Reshaping a nanobody's contacts with dodecin, one mutant at a time

The target was dodecin, a small flavin-binding protein from bacteria: MVEKTIELTGTSTSSIEEAVNVAIGRAAVTIQNLRRFRVKEIRGVVENGVVSQWHVTIDLSFVVSERVHE
The binder was a nanobody, and its starting sequence was: QVQLQESGGGLVQAGGSLRLSCAASGRTFSLLSMGWFRQAPGKEREFVTAIDPSGDSTNYADSVKGRFTISRDNAKNTAYLQMNSLKPEDTAVYYCAGSLVFGVRVEELVDYWGQGTQVTVSS

Both chains were numbered straight through from the first residue shown, so the nanobody's numbers follow no antibody scheme. Everything that follows, structures and outcomes alike, was computed, and nobody has checked it at the bench.

The site on dodecin combined a helix with neighboring strands. The helix offered E18, V22, A23, R26 and T30. The strands offered E7, L8, T9, G10, T11, S12, R43, Q53 and H55, and T13 sat in a loop. So there was a small greasy patch (L8, V22, A23), a run of threonines, and charges of both signs.

In the starting model, the nanobody leaned mostly on its third loop, CDR3. The backbones of L100 and F102 hydrogen-bonded to T11 and T9, V101 covered L8, V22 and R26, and D111 formed a salt bridge with R26. From CDR1, S30 hydrogen-bonded to Q53 and L31 sat against T13 and Q53. From CDR2, D52 paired with R43 and P53 touched H55.

The first mutant carried L100R and D111E, both in CDR3. L100 had held T11 through its backbone, and D111 had the salt bridge with R26. Judged against the running best, which was then the starting design, this variant's hold on the target was predicted to be firmer, and both mutations were carried forward. R100 kept the backbone bonds to T11 and added contact with V22, while E111 now lay against R26 without a salt bridge. Elsewhere, L31 reached T11 and S12, F102 touched T9, and D52 lost its bridge to R43. Arginine's long chain probably helped it reach V22, but the two mutations came together and neither can claim the gain.

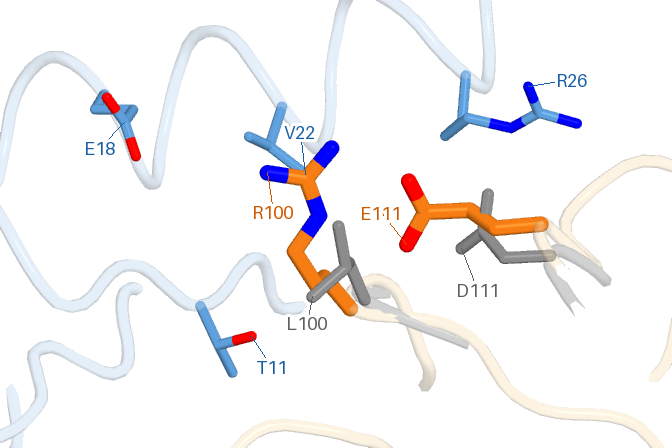
Close-up of L100R and D111E with target residues T11, E18, V22 and R26; the old side chains are gray, the new ones orange and the target's residues blue. Dashes in these pictures mark polar contacts in a single prediction; the text follows the consensus of the predictions, so the two can differ.

The next mutant paired L31H in CDR1 with G103N in CDR3. L31 had bonded to T11 through its backbone and nestled among T11, S12, T13 and Q53; G103 only grazed E7. Once L31H and G103N were introduced, the interaction between binder and target was predicted to weaken greatly, and the running best stayed as it was. The model gave no trustworthy placement for the complex, so there were no new contacts to read. One possible reason is that histidine is more polar than the leucine it replaced.

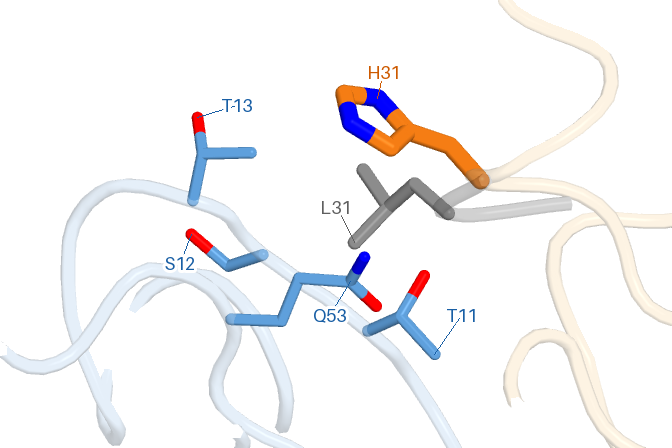
Close-up of L31H with target residues T11, S12, T13 and Q53.

Then came F102H with G103V, neighbors in CDR3. F102 had a backbone-to-backbone hydrogen bond with T9 and rested its ring there too, and G103 was still making its glancing contact with E7. Against the target, the F102H, G103V variant was predicted to perform far worse than the running best, which was kept. Again no reliable pose emerged. Valine is bulkier than glycine and allows the backbone less freedom, which may have disturbed the loop, though the histidine could equally have been at fault.

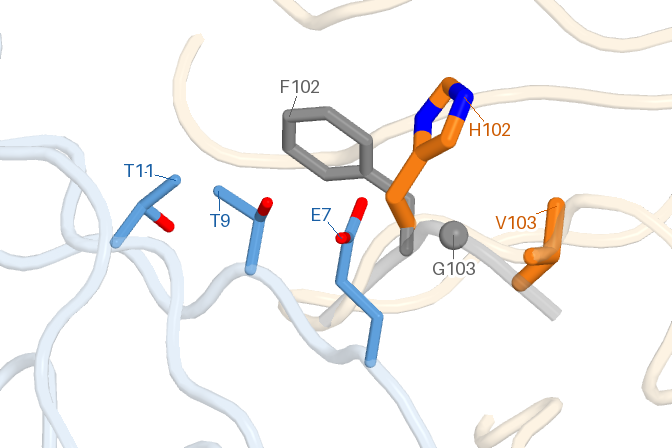
Close-up of F102H and G103V with target residues E7, T9 and T11.

The following mutant changed four positions: D52E in CDR2, and V101I, F102Y and L109I in CDR3. D52 had no steady contact by this stage. V101 covered L8, V22, A23 and R26, F102 held T9, and L109 sat against R26. Judged against the running best, this variant's hold was predicted to be firmer, and all four mutations were carried forward. Y102 kept its backbone bond to T9, touched T11 and H55 as well, and hydrogen-bonded to R43 and H55. I101 stayed on L8, V22 and R26, I109 made only slight contact with R26, and E52 made none that lasted. The likeliest contributor was tyrosine's hydroxyl, which phenylalanine lacks, but this mutant alone could not prove it.

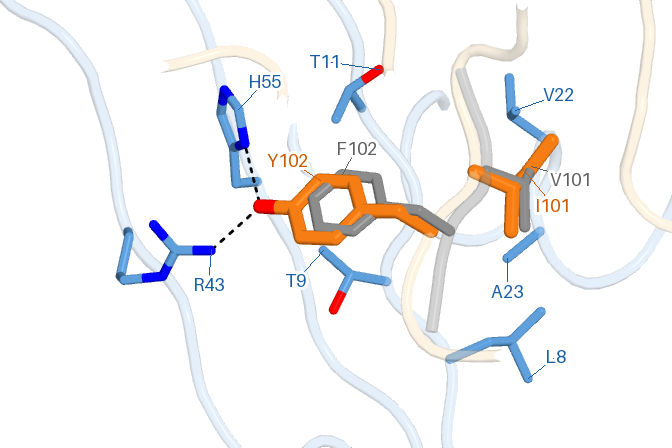
Close-up of V101I and F102Y with target residues L8, T9, T11, V22, A23, R43 and H55.

Y102K and I109L came next. Y102 was now the residue bonded to T9, R43 and H55, while I109 did little more than brush R26. Once Y102K and I109L were introduced, the predicted interaction weakened severely, and the running best stood. No dependable pose came back. Lysine has no aromatic ring, and it would have brought a positive charge toward R43, which is itself positive; that is a plausible objection.

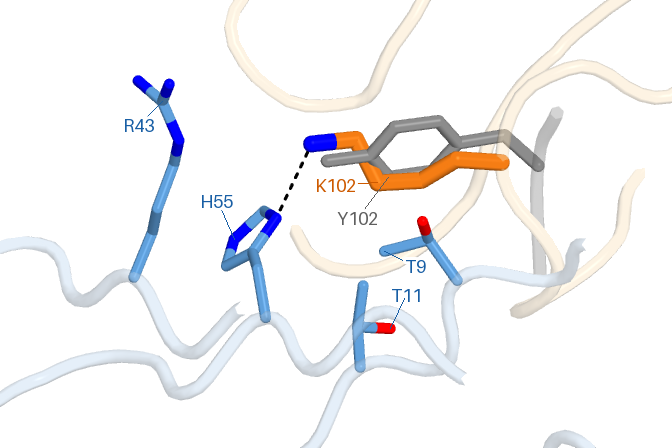
Close-up of Y102K with target residues T9, T11, R43 and H55.

Another mutant combined L31N, R100V, I101V and Y102F. The old residues were L31, among T11, S12, T13 and Q53; R100, bonded to T11 by its backbone and touching V22; I101, on L8, V22 and R26; and Y102, with its bonds to T9, R43 and H55. Against the target, this variant was predicted to perform far worse than the running best, which remained in place. With no credible pose, the damage could not be assigned to any one change. Phenylalanine's missing hydroxyl was one likely cost.

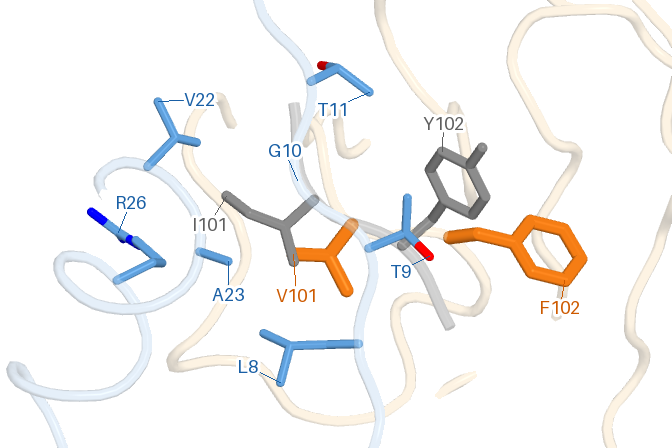
Close-up of I101V and Y102F, with the variant laid onto the earlier design's pose, and target residues L8, T9, G10, T11, V22, A23 and R26.

Next were S30P, L31F, Y102F and E111D. S30 had hydrogen-bonded to Q53, L31 and Y102 had the contacts already described, and E111 was only lightly in touch with R26. Judged against the running best, this variant's hold was predicted to be far looser, and none of its mutations was kept. The model could not settle the complex with any confidence. Proline's side chain cannot hydrogen-bond as serine's can, so the link to Q53 was probably one casualty among several possible ones.

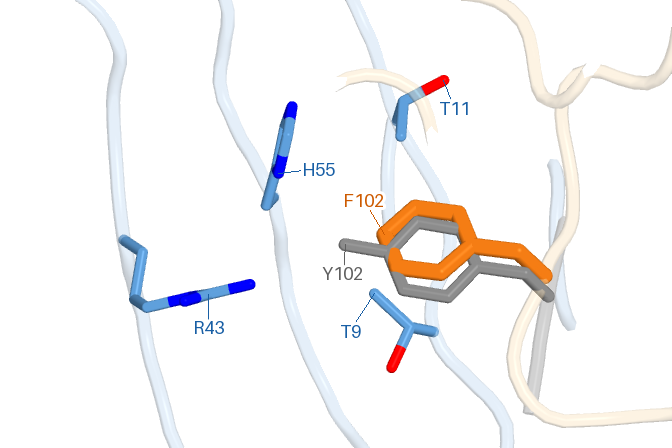
Close-up of Y102F with target residues T9, T11, R43 and H55.

The mutant after that kept Y102 and carried L31N, R100V, I101V and E108G. L31, R100 and I101 had the same partners as before. E108 had a backbone hydrogen bond to R26 and lay against T30. Once these four mutations were introduced, the predicted interaction weakened drastically, and the running best was unchanged. No pose could be trusted. Glycine has no side chain to offer T30, which may have contributed, but the four changes could not be separated.

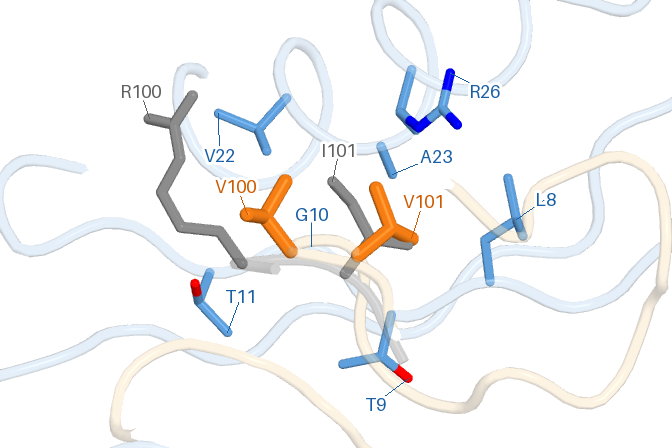
Close-up of I101V and R100V with target residues L8, T9, G10, T11, V22, A23 and R26.

Y102Q and G103Y followed. Y102 still joined T9, T11, R43 and H55, and G103 still skimmed E7. Against the target, the Y102Q, G103Y variant was predicted to perform far worse than the running best, which held its place. The modelled complex was too uncertain to yield contacts. Glutamine can hydrogen-bond, but it has no ring to replace tyrosine's, and that loss may have mattered.

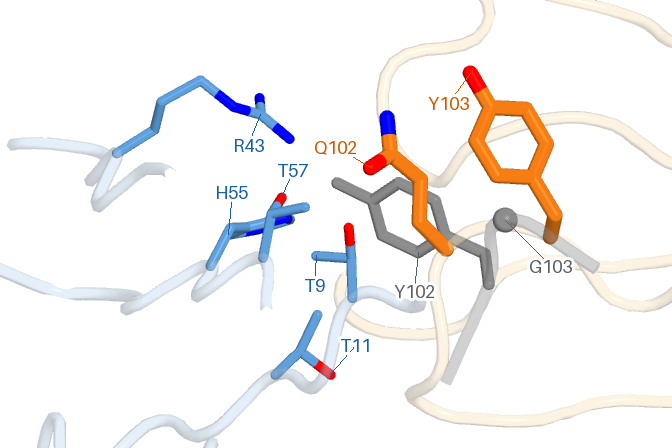
Close-up of Y102Q and G103Y, with the variant laid onto the earlier design's pose, and target residues T9, T11, R43, H55 and T57.

Glutamine appeared at 102 again in the next mutant, this time with R100Y. R100 had its backbone bonds to T11 and its contact with V22; Y102 was as before. Judged against the running best, the R100Y, Y102Q variant's hold was predicted to be far looser, and neither mutation was adopted. Once more there was no firm pose. The missing ring at 102 again offered a reason, though R100Y also removed a positive charge.

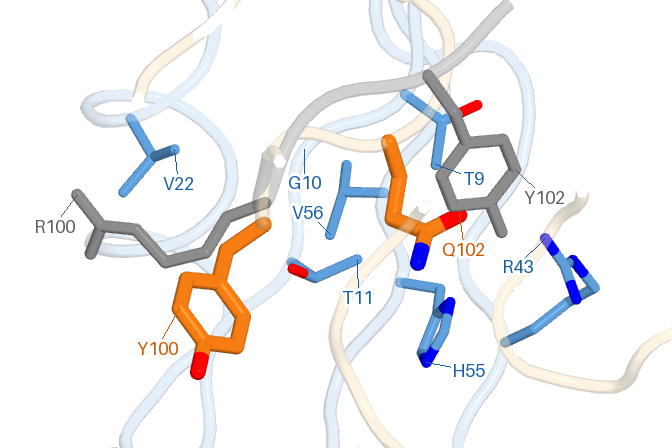
Close-up of Y102Q and R100Y, with the variant laid onto the earlier design's pose, and target residues T9, G10, T11, V22, R43, H55 and V56.

Then I101V, Y102F, I109L and E111D were tried together. I101 covered L8, V22 and R26, Y102 bonded to T9, R43 and H55, and I109 and E111 each had slight contact with R26. Once these mutations were introduced, the interaction was predicted to weaken, plainly but not drastically, and the running best stayed. This time the contacts could be read. V101 covered L8, V22, A23 and R26, L109 touched V29, and D111 formed a salt bridge with R26. F102 kept only its backbone bond to T9. R43 was taken up by salt bridges from E52 and D56 and a hydrogen bond from S54, while E108 lost T30 and V110 lost its backbone bond to R26. The new charge pairs apparently did not make up for what was lost, including tyrosine's hydrogen bonds.

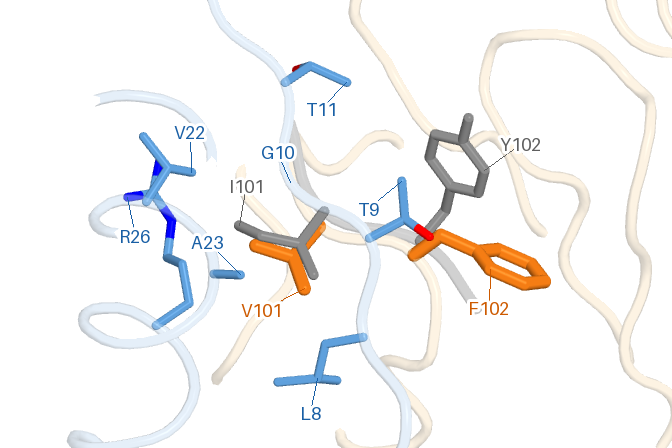
Close-up of I101V and Y102F with target residues L8, T9, G10, T11, V22, A23 and R26.

The next mutant made two conservative swaps, L31I and V110I. L31 had its backbone bond to T11 and its neighbors T11, S12, T13 and Q53; V110 had a backbone bond to R26. Against the target, the L31I, V110I variant was predicted to perform better than the running best, and both mutations were carried forward. I31 kept the bond to T11 and its contact with T13 and Q53, and I110 kept the bond to R26. R100 also gained a salt bridge with E18. That pairing of opposite charges may account for the gain, but the contacts don't show which swap brought it about.

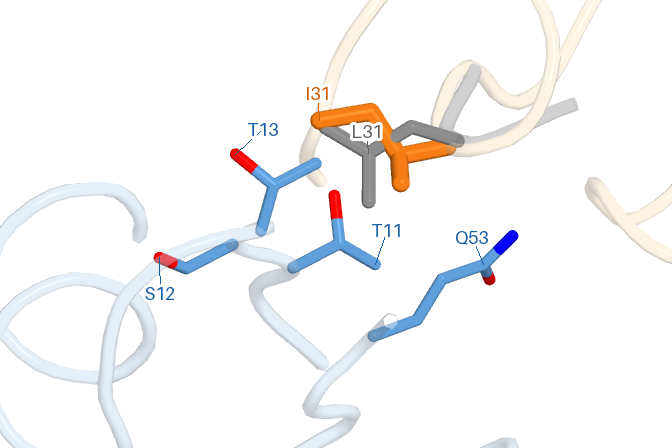
Close-up of L31I with target residues T11, S12, T13 and Q53.

I31V and P53L came next. I31 held T11, T13 and Q53 as just described, and P53 in CDR2 sat against H55. Judged against the running best, the I31V, P53L variant's hold was predicted to be far looser, and the running best was retained. No convincing pose was found. Valine is smaller than isoleucine and may have filled the space beside T13 and Q53 less well, but the change at P53 was just as open to suspicion.

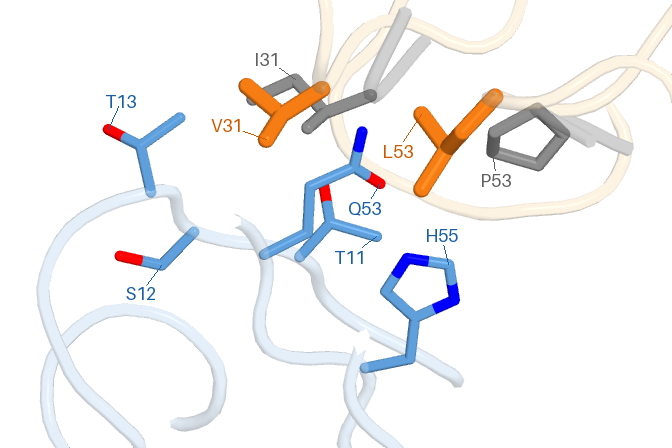
Close-up of I31V and P53L with target residues T11, S12, T13, Q53 and H55.

After that came I101L with I109N. I101 now covered L8, V22, A23 and R26, and I109 made its usual faint contact with R26. Once I101L and I109N were introduced, the predicted interaction weakened sharply, and neither was kept. The pose was again unreliable. Leucine is as large as isoleucine but branches at a different point, so it may have suited the greasy patch less well; asparagine's polarity was the other candidate.

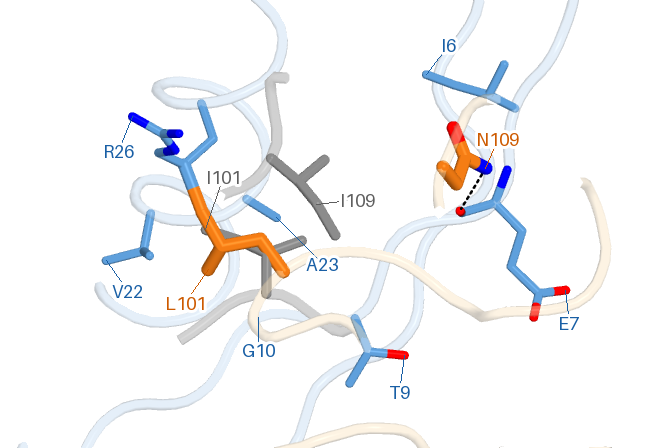
Close-up of I101L and I109N with target residues I6, E7, T9, G10, V22, A23 and R26.

I101V was then tested by itself, with I101 still on L8, V22, A23 and R26. Against the target, the I101V variant was predicted to perform better than the running best, and valine was carried forward. V101 touched the same four residues, so the contacts do not explain the gain. A slightly smaller side chain may simply have fitted better.

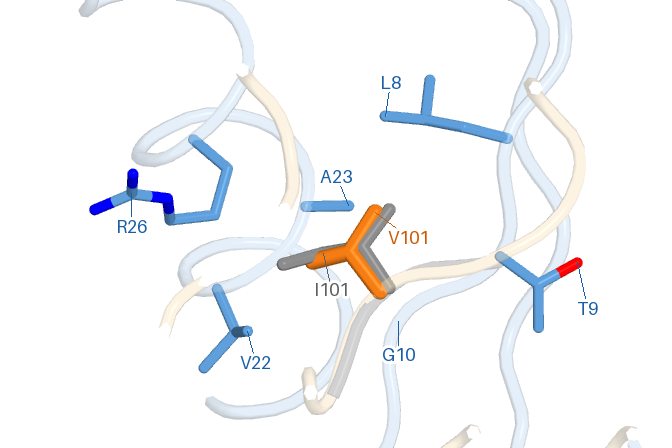
Close-up of I101V with target residues L8, T9, G10, V22, A23 and R26.

Y102F was also tested by itself. Y102 had its backbone bond to T9, contact with T9 and T11, and hydrogen bonds to R43 and H55. Judged against the running best, the Y102F variant's hold was predicted to be far looser, and tyrosine stayed. F102 kept the backbone bond to T9 but lost the rest. In CDR1, I31 lost its backbone bond to T11 and its contact with T13, touching T11 instead, and S30 now met Q53 through its backbone. With nothing else mutated, the missing hydroxyl was the natural explanation.

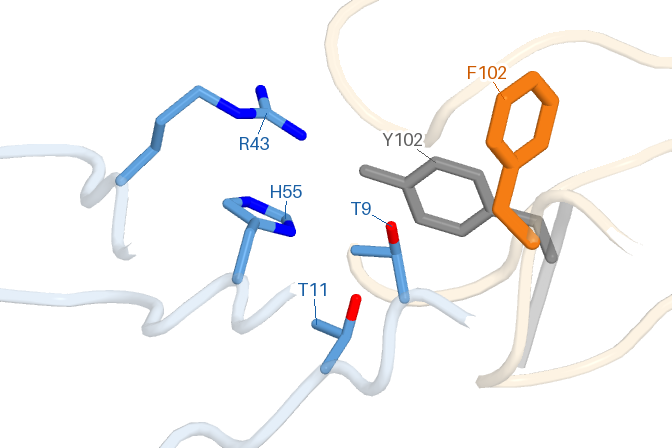
Close-up of Y102F with target residues T9, T11, R43 and H55.

The overall best was therefore the design that already carried V101 and kept Y102, and it was predicted to be far better than the start: QVQLQESGGGLVQAGGSLRLSCAASGRTFSILSMGWFRQAPGKEREFVTAIEPSGDSTNYADSVKGRFTISRDNAKNTAYLQMNSLKPEDTAVYYCAGSRVYGVRVEEIIEYWGQGTQVTVSS

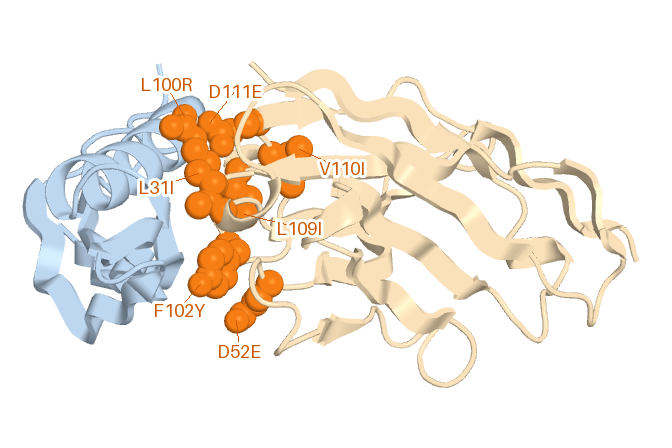
The whole final complex, with the target pale blue, the binder pale orange, and the side chains that differ from the start shown as orange spheres.

What, then, do the predictions favor against this target? Above all, a tyrosine at 102, with its backbone on T9 and its side chain hydrogen-bonding to R43 and H55. Removing only the hydroxyl was costly in the final background. Histidine, lysine and glutamine also did badly there, though always with a companion mutation.

At 101, facing L8, V22, A23 and R26, they favor a compact, branched, greasy side chain. Valine edged ahead of isoleucine when tested alone, and leucine failed in company. At 100, arginine suits a spot near V22 and E18, with its backbone on T11; valine and tyrosine did poorly there, but never alone.

At 31, leucine or isoleucine fits beside T13 and Q53. Asparagine, histidine, phenylalanine and valine all appeared in losing combinations, so the warning against them is reasonable but not isolated. An acid at 111 suits R26, and both aspartate and glutamate appeared in workable models.

Some residues are best left alone until tested singly: S30 for Q53, P53 for H55, G103 in the loop, and E108 beside T30 and R26. Each was changed only in combinations that did far worse. At 109, a greasy residue looks safer than asparagine, with the same doubt. The general advice is to keep the backbone bonds to T9 and T11, match charges to E18 and R26, and avoid putting a positive charge near R43.